The most distinctive residue of this site is a histidine. It sits beside an arginine in the pocket of phosphohistidine phosphatase SixA from Tsukamurella, the target here, and enzymes of this family use that histidine to take phosphate off phosphohistidine. The binder is a small protein of 93 residues. Its structures and the outcomes below all come from computation, not measurement, and real binding may differ.

Target sequence: MTVLALMRHGESGMSIPDEARPISANGRDQARRSAAWLAEQGLAPGHALVSAARRTVETFHAMDLPCPMTATEQLYECTGRRVLEEINGVPGDVDVLLVVAHFPGLPEAAAELDPGAELPGFAPGTVVLLDLDDGPAAPGSGRMLSWFTP

Starting binder sequence: MEKYKIFVDPDFIKIDSEKDEKIVLEIARILQEAVDEFLKKGEKEYDDLFKKGKILDILGKKYKIKNPENQLRKINPKIGFFRAEFILEKIEN

Co-folded model of the target and the binder:
């Protein structure tokens, strides 16, 4: 059984190019609050998939989690289907998987996993929890458990 | 008469003009803040901010939104929108 935590990066500053945009001070606080909320849910990620953009990497670092992370360009500016593909590339022994990435890929992935769910707006720092079967992340394979917007 | 083409989705800012970087980044910031607020609150304030003809005062210059091309709901109705293109036209030199 895998719990999936889909998290949008925290509030970010403005710079060019887009991938170099930094997280703001408020964005760091959002990341810390979302990490605290995950701990309150009894969840400790065993691995994190993180978009290679500066803001997503900085968000993960601000969460101060002990798990290893994998940064990938494949989660930058991607579809929800790409998000599912990246999730399926993770070894099956991870009980809690964190994905730190972007709108709209994350809400698209959540909607594909649980088409009946009432999703939040995925404002910066939002994290959505889904319960997956032991099988691959596929359309209809998940059920939304809860969410938090900091 | 200056025009800026700015693509705004909730997470990515793409700018199709290389001039006046400071002005363009400020426009992008204002648009991004409005989108993020809409996502958090889910209110109609987004529609009001991006209406055709709305005038924005940016670093002492005024701009009009020429084409509020908001096609986002058609791509994924659950998330509200996906990407919008804004053409901002300076109305004072």
């Amino acid at each position: 059984m895998t719990v999936l935590a889909l998290m949008r990066h925290g509030e970010s500053g403005m710079s060019i190019p887009d991938e170099a945009r930094p997280i703001s001070a408020n964005g760091r606080d959002q990341a810390r609050r979302s990490a605290a909320w995950l701990a309150e849910q009894g969840l400790a990620p065993g691995h994190a998939l993180v978009s290679a953009a500066r803001r997503t990497v900085e968000t993960f670092h601000a969460m101060d989690l002990p798990c290893p992370m994998t940064a990938t360009e494949q989660l930058y500016e991607c579809t929800g289907r790409r998000v599912l593909e990246e999730i399926n590339g993770v070894p099956g022994d991870v009980d809690v998987l964190l994905v730190v990435a972007h709108f709209p890929g994350l809400p698209e992935a959540a909607a594909e996993l649980d088409p009946g769910a009432e999703l939040p707006g995925f404002a910066p720092g939002t994290v959505v929890l889904l319960d997956l079967d032991d099988g691959p992340a596929a359309p209809g394979s998940g059920r939304m458990l809860s969410w938090f917007t900091p | 008469m200056e025009k800026y083409k700015i693509f705004v989705d909730p997470d990515f800012i793409k700018i199709d003009s290389e001039k006046d970087e400071k002005i363009v980044l400020e426009i992008a910031r204002i648009l991004q803040e409005a989108v993020d607020e809409f996502l958090k609150k889910g209110e109609k304030e987004y529609d009001d901010l991006f209406k055709k003809g709305k005038i924005l005062d940016i670093l002492g210059k005024k701009y009009k939104i020429k084409n509020p091309e908001n096609q986002l709901r058609k791509i994924n109705p659950k998330i509200g929108f996906f990407r919008a293109e804004f053409i901002l036209e300076k109305i004072e030199n």

In the starting design, binder loop residues 10 to 12 enter the pocket, with D11 facing target residues R8, H9, R55 and H102. The first helix lies near target M14, S15 and I16. Each candidate below is built on the best design so far, which at first is the starting design.

If you can, please tell me: with the D11→S/K78→Y variant, is the binder predicted to become less sticky toward the target?

Result: Yes, much less sticky, by prediction, so the best design so far is unchanged. Binder D11, in the pocket loop, forms salt bridges with target R8 and R55 and hydrogen bonds with H9 and H102. Serine is polar but uncharged, so it cannot keep those salt bridges, which probably matters here. Binder K78 only grazes target A111. The model places this variant without confidence, and the two mutations are not separated.

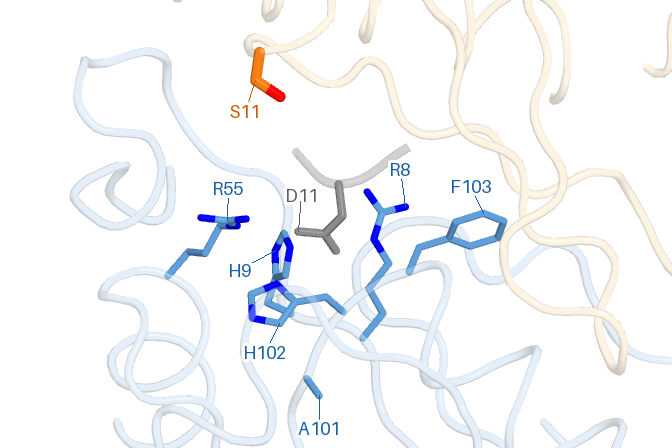
Close-up of D11→S, laid onto the earlier design's pose, with the old side chain gray, the new one orange and target residues including R8, H9, R55 and H102 blue. Here and below, any dashes link polar atoms that lie close in one sampled model; the text follows the consensus of the predictions, so the two can differ.

Does R29→Y/L39→F/F82→Y make this binder stickier to the target, according to the model?

Result: No, it is predicted to be less sticky, and the starting design stays in place. Binder R29 and L39 both lie on the first helix, R29 against target M14 and L39 against F103 and A123. Binder F82, on the last strand, has no steady contact with the target. All three new side chains are bulky aromatics, which may fit poorly, but the variant's pose is too uncertain to show where any trouble lies.

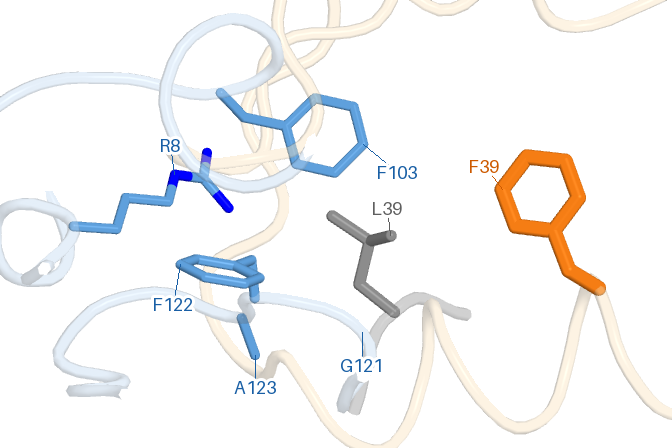
Close-up of L39→F, laid onto the earlier design's pose, with target residues including F103 and A123.

Does F12→Y compromise predicted binding relative to the best design so far?

Result: No, it is a predicted improvement, and Y12 is carried forward. Binder F12 sits in the pocket loop against target Y76, E77 and H102. Tyrosine keeps the aromatic ring and adds a polar hydroxyl, yet in this model it makes only light contact with D18, R21 and E77. Some neighboring contacts also disappear, including the salt bridge from binder K14 to target E77. The contacts do not explain the gain.

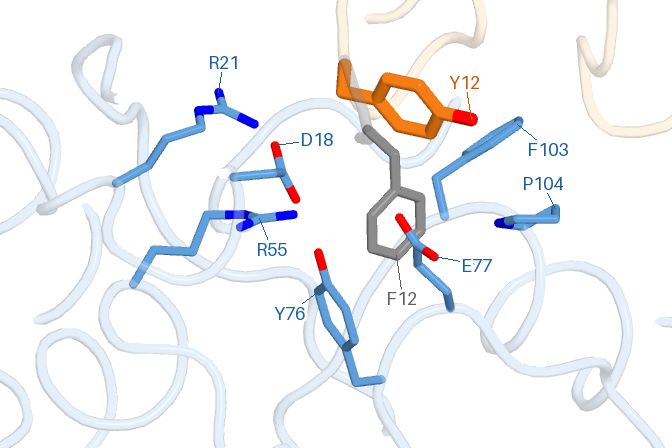
Close-up of F12→Y, with target residues including D18, R21, Y76 and E77.

Which better describes the V24→L/K64→E variant: a stronger predicted binder than the best design so far, or a weaker one?

Result: A much weaker one, by prediction, so neither mutation is kept. Binder V24 is on the first helix and K64 on a strand, and neither touches the target steadily before or after. The binder does shift as a whole, and contacts are lost elsewhere: A28 with target M14, L39 with F103, and F81 with P104. Those losses fit the result, but what sets off the shift is unclear.

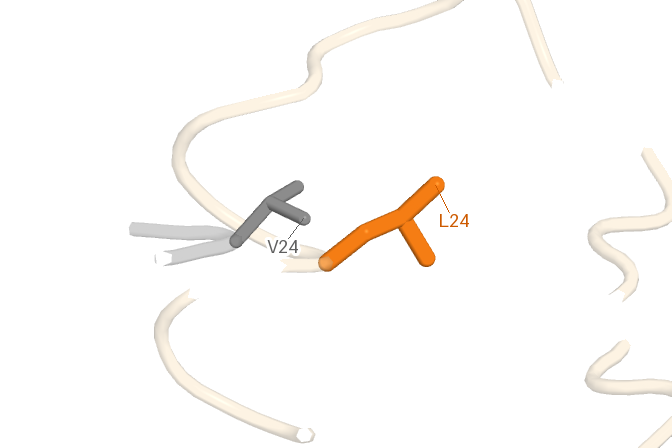
Close-up of V24→L, with no target residue near enough to be drawn.

Might the D11→W/Y12→N/L25→M variant be expected to bind the target more poorly?

Result: Yes, much poorer binding is expected, and the design with Y12 remains the best so far. Tryptophan at binder position 11 replaces a small acid with a large, uncharged side chain, so the salt bridges to target R8 and R55 cannot form. Asparagine at 12 removes the aromatic ring, while L25→M alters a helix residue resting on target I16. The loss of charge at 11 is a likely contributor, but the three changes come together and the new pose is unreliable.

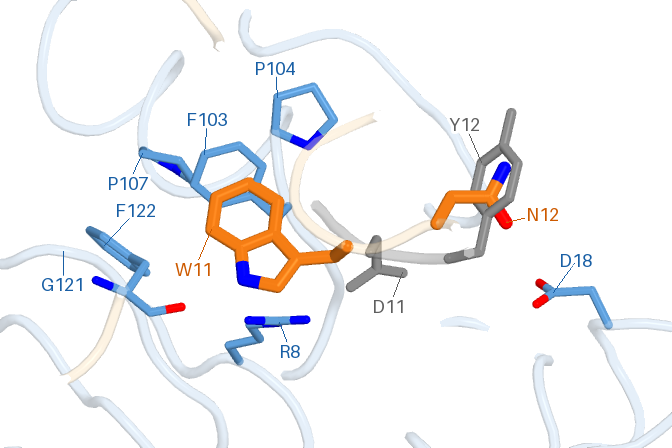
Close-up of D11→W and Y12→N, laid onto the earlier design's pose, with target residues including R8, D18 and F103.

For predicted binding to the target, is the R29→E/G80→P variant an upgrade or a downgrade?

Result: A predicted upgrade, and both mutations are carried forward. Binder position 29, on the first helix, skims target M14 with either side chain, and position 80, on the last strand, likewise skims F103. The larger differences are elsewhere, as the binder settles differently. D11 gains hydrogen bonds with target R55 and the backbone of F103, and Y12 now rests on D18, while D36 gives up its salt bridge with R8. The better-held pocket loop may account for the gain, though neither mutation can be credited alone.

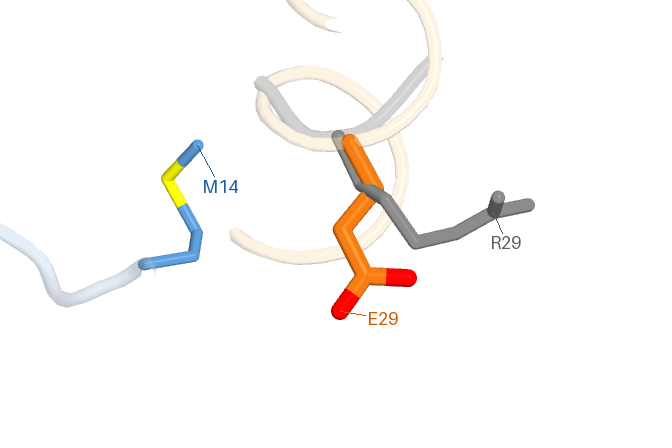
Close-up of R29→E, with the old binder laid onto the new pose and target residue M14 shown.

If you can, please tell me: with the D20→N/V24→L/I58→V variant, does the model make the binder less sticky toward the target?

Result: No, it is predicted to become stickier, and all three mutations are carried forward. Binder D20, in a loop, had no steady contact; N20 hydrogen-bonds to the backbone of target I16. Binder L24 touches I16 more lightly than V24 did, and position 58 stays clear of the target. Binder I13 also gains contact with target M14 and R21, and I15 with I16. The new hydrogen bond probably helps, but the mutations are not tested separately.

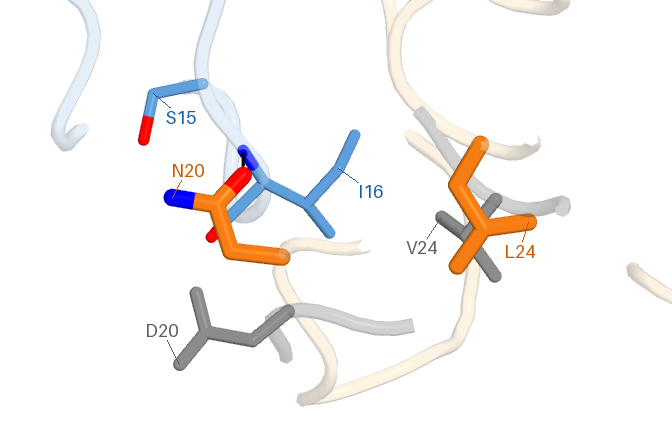
Close-up of D20→N and V24→L, with target residues S15 and I16.

Does Y12→L/R73→K make this binder stickier to the target in the model?

Result: No, it is predicted to be far less sticky, so Y12 and R73 stay. In the best design so far, binder Y12 lies against target D18, Y76, E77 and H102 and hydrogen-bonds to the backbone of E77. Leucine is greasy but not aromatic and cannot make that hydrogen bond. On a strand, binder R73 forms a salt bridge with target E108, which K73 does not make although lysine is also positive. Either loss could matter.

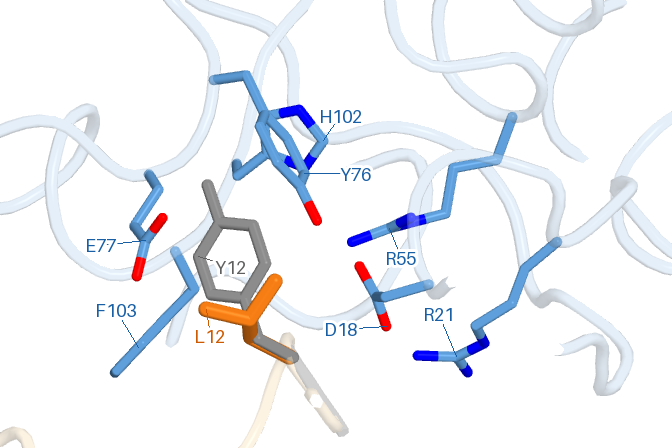
Close-up of Y12→L, with target residues including D18, Y76, E77 and H102.

Does Q32→L compromise predicted binding relative to the best design so far?

Result: Yes, it compromises it badly, by prediction, and Q32 is retained. This mutation stands alone. Binder Q32, on the first helix, hydrogen-bonds to target R21; leucine has no polar group to do so and only brushes R21 and M14. A few contacts appear elsewhere, such as binder L25 with target I16, but they evidently do not compensate. The lost hydrogen bond is the likeliest reason.

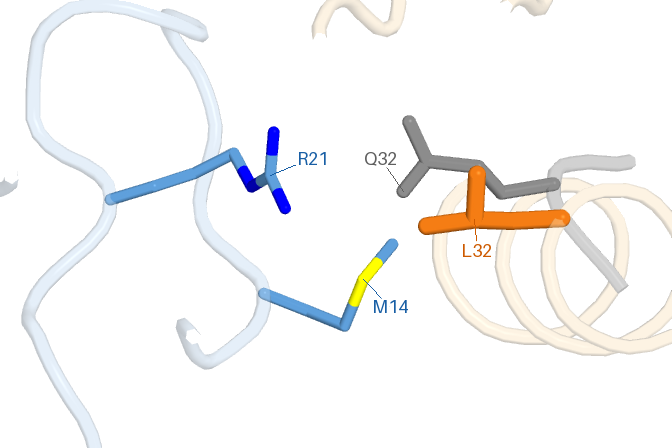
Close-up of Q32→L, with target residues M14 and R21.

Which better describes the Y12→F/N20→D/K22→E variant: a stronger predicted binder than the best design so far, or a weaker one?

Result: A much weaker one, by prediction, and the best design so far keeps all three of its residues. Phenylalanine at binder position 12 preserves the ring but lacks the hydroxyl, so the side-chain hydrogen bond to the backbone of target E77 is lost. N20→D changes the residue that hydrogen-bonds to the backbone of I16, and K22 has no steady contact. The variant's pose is doubtful, and the blame cannot be divided.

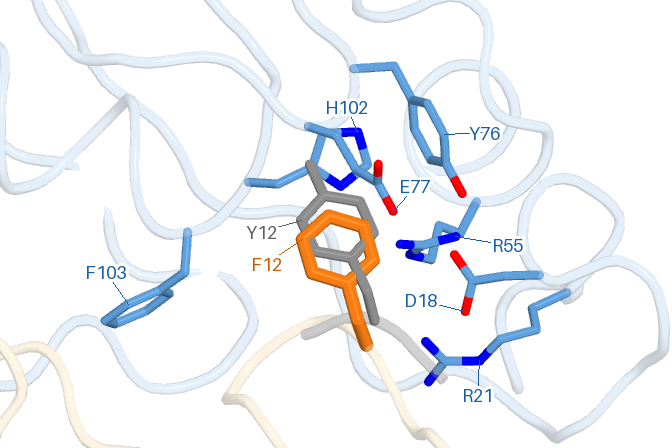
Close-up of Y12→F, with target residues including D18, Y76, E77 and H102.

Might the Y12→E/I15→Y/I75→F variant be expected to bind the target more poorly?

Result: Yes, much poorer binding is expected, and nothing is carried forward. Glutamate at binder position 12 would put a negative charge beside target D18 and E77, which are also acidic, so repulsion is a reasonable inference. The other two mutations enlarge strand residues: I15, which rests on target I16, and I75, which lies among F103, P104, P107 and E108. Their share is unknown, as the model gives no dependable pose.

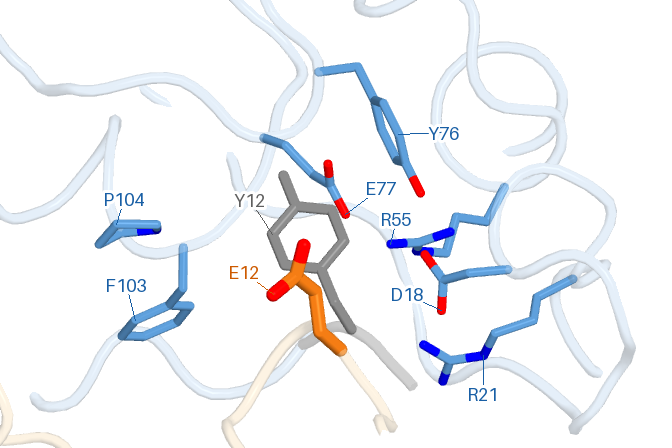
Close-up of Y12→E, with target residues including D18, Y76 and E77.

For predicted binding to the target, is the R73→K variant an upgrade or a downgrade?

Result: A steep downgrade, by prediction, so R73 stays. Here the change seen earlier beside Y12→L is made by itself, and it is enough to cause a large loss. Binder R73 holds a salt bridge with target E108. Lysine keeps the positive charge but is a different shape, so charge alone does not seem to suffice. The new pose is too uncertain to show what K73 does instead.

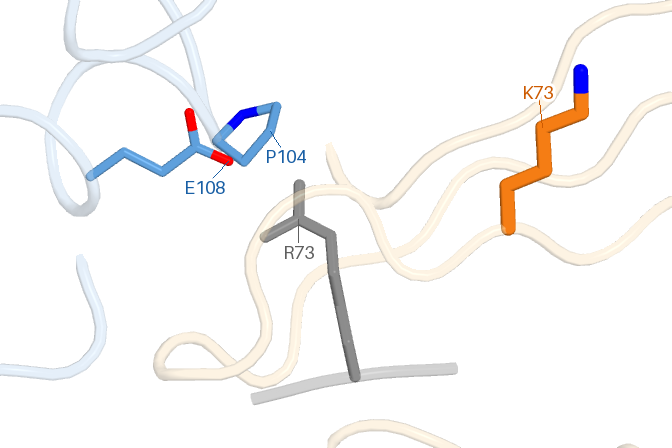
Close-up of R73→K, laid onto the earlier design's pose, with target residues P104 and E108.

If you can, please tell me: with the D11→N/K14→L/F81→Y variant, is the binder expected to be less sticky toward the target?

Result: Yes, far less sticky, by prediction, and the best design so far stands. Asparagine is close to aspartate in size but has no charge, so binder position 11 loses its salt bridges to target R8 and R55. K14→L likewise removes the positive charge that pairs with target E77. F81→Y adds a hydroxyl to a ring resting on F103 and P104. The two lost charges probably hurt, though their shares cannot be told apart.

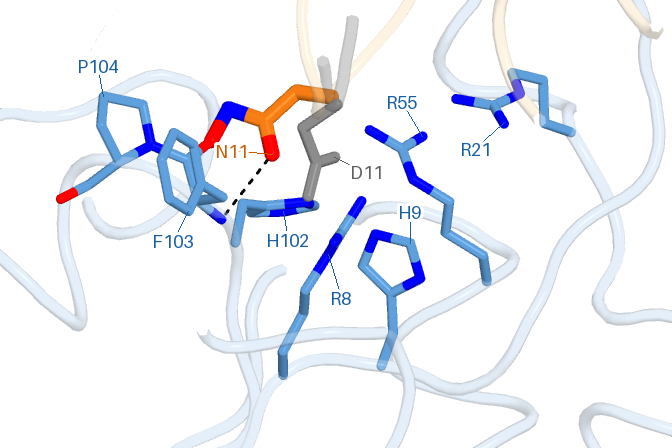
Close-up of D11→N, with target residues including R8, H9, R55 and H102.

Does I79→L/F81→L make this binder stickier to the target, as modelled?

Result: No, it is predicted to be far less sticky, and both original residues remain. They sit on the binder's last strand, I79 against target F103 and L119, and F81 against F103 and P104. Both replacements are still greasy, so greasiness alone does not appear to be enough. Leucine at 81 lacks the aromatic ring, a possible cause, but the paired mutations and unreliable pose leave this open.

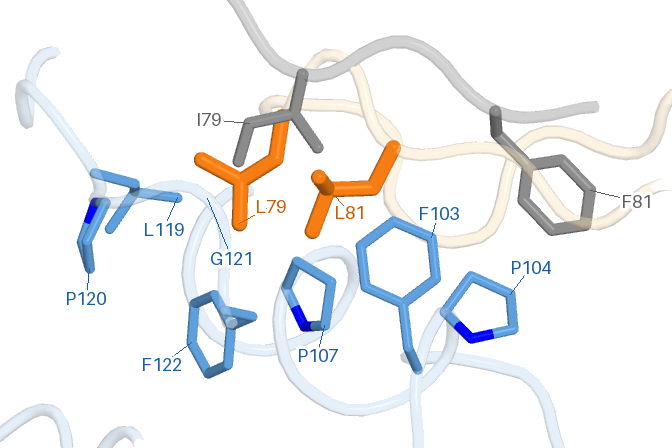
Close-up of I79→L and F81→L, laid onto the earlier design's pose, with target residues including F103, P104 and L119.

Does D11→E compromise predicted binding relative to the best design so far?

Result: Yes, severely, by prediction, and D11 is kept. Glutamate carries the same negative charge as aspartate but is longer, and it is the only mutation here. The extra length probably does not suit the place where binder D11 meets target R8, H9, R55 and H102. No trustworthy pose shows where E11 goes.

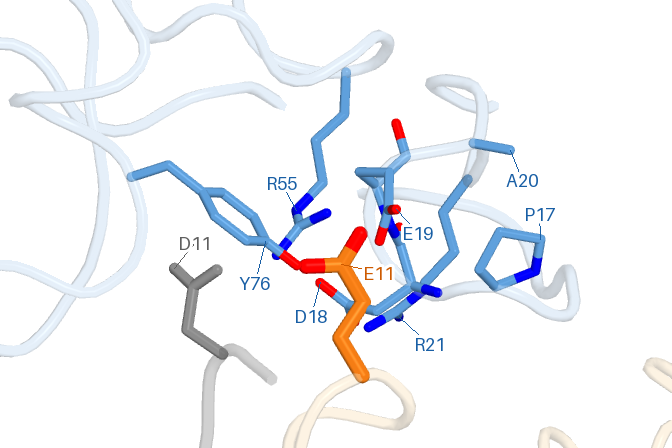
Close-up of D11→E, laid onto the earlier design's pose, with target residues including D18, R21, R55 and Y76.

The overall best is therefore the design that came out of D20→N/V24→L/I58→V. It differs from the start by F12→Y, D20→N, V24→L, R29→E, I58→V and G80→P, and is predicted to bind far better.

Final binder sequence: MEKYKIFVDPDYIKIDSEKNEKILLEIAEILQEAVDEFLKKGEKEYDDLFKKGKILDVLGKKYKIKNPENQLRKINPKIPFFRAEFILEKIEN

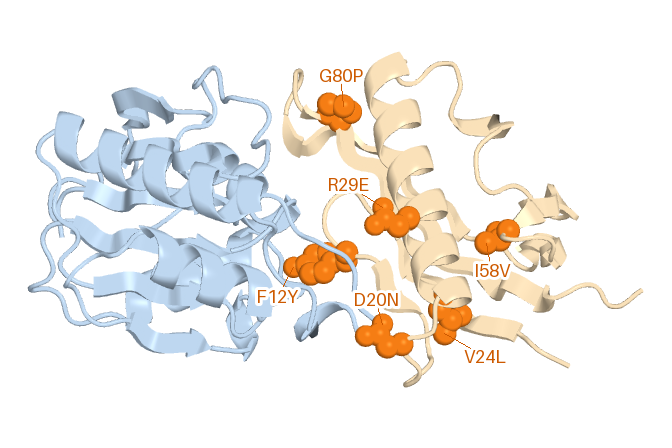
The whole final complex, with the target pale blue, the binder pale orange and the side chains that differ from the start as orange spheres.

What does this target want from a binder? The predictions favor a short, negative side chain at binder position 11, facing target R8, H9, R55 and H102. Serine, tryptophan, asparagine and glutamate all fare much worse there, and glutamate does so alone. At position 12 they favor tyrosine, which beats phenylalanine in a direct swap; asparagine, leucine and glutamate also fail, but always in company. Two more needs rest on single mutations: a polar glutamine at 32 for target R21, and arginine, not lysine, at 73 for E108.

Other lessons are more tentative. Asparagine at 20, reaching the backbone of I16, and lysine at 14, pairing with E77, look useful. So do I75, I79 and F81 against the greasy patch around F103, P104 and P107, where the substitutions tried all accompany losses. The predictions advise against removing charge or adding length at 11, placing a negative charge at 12, and assuming that a similar side chain will do.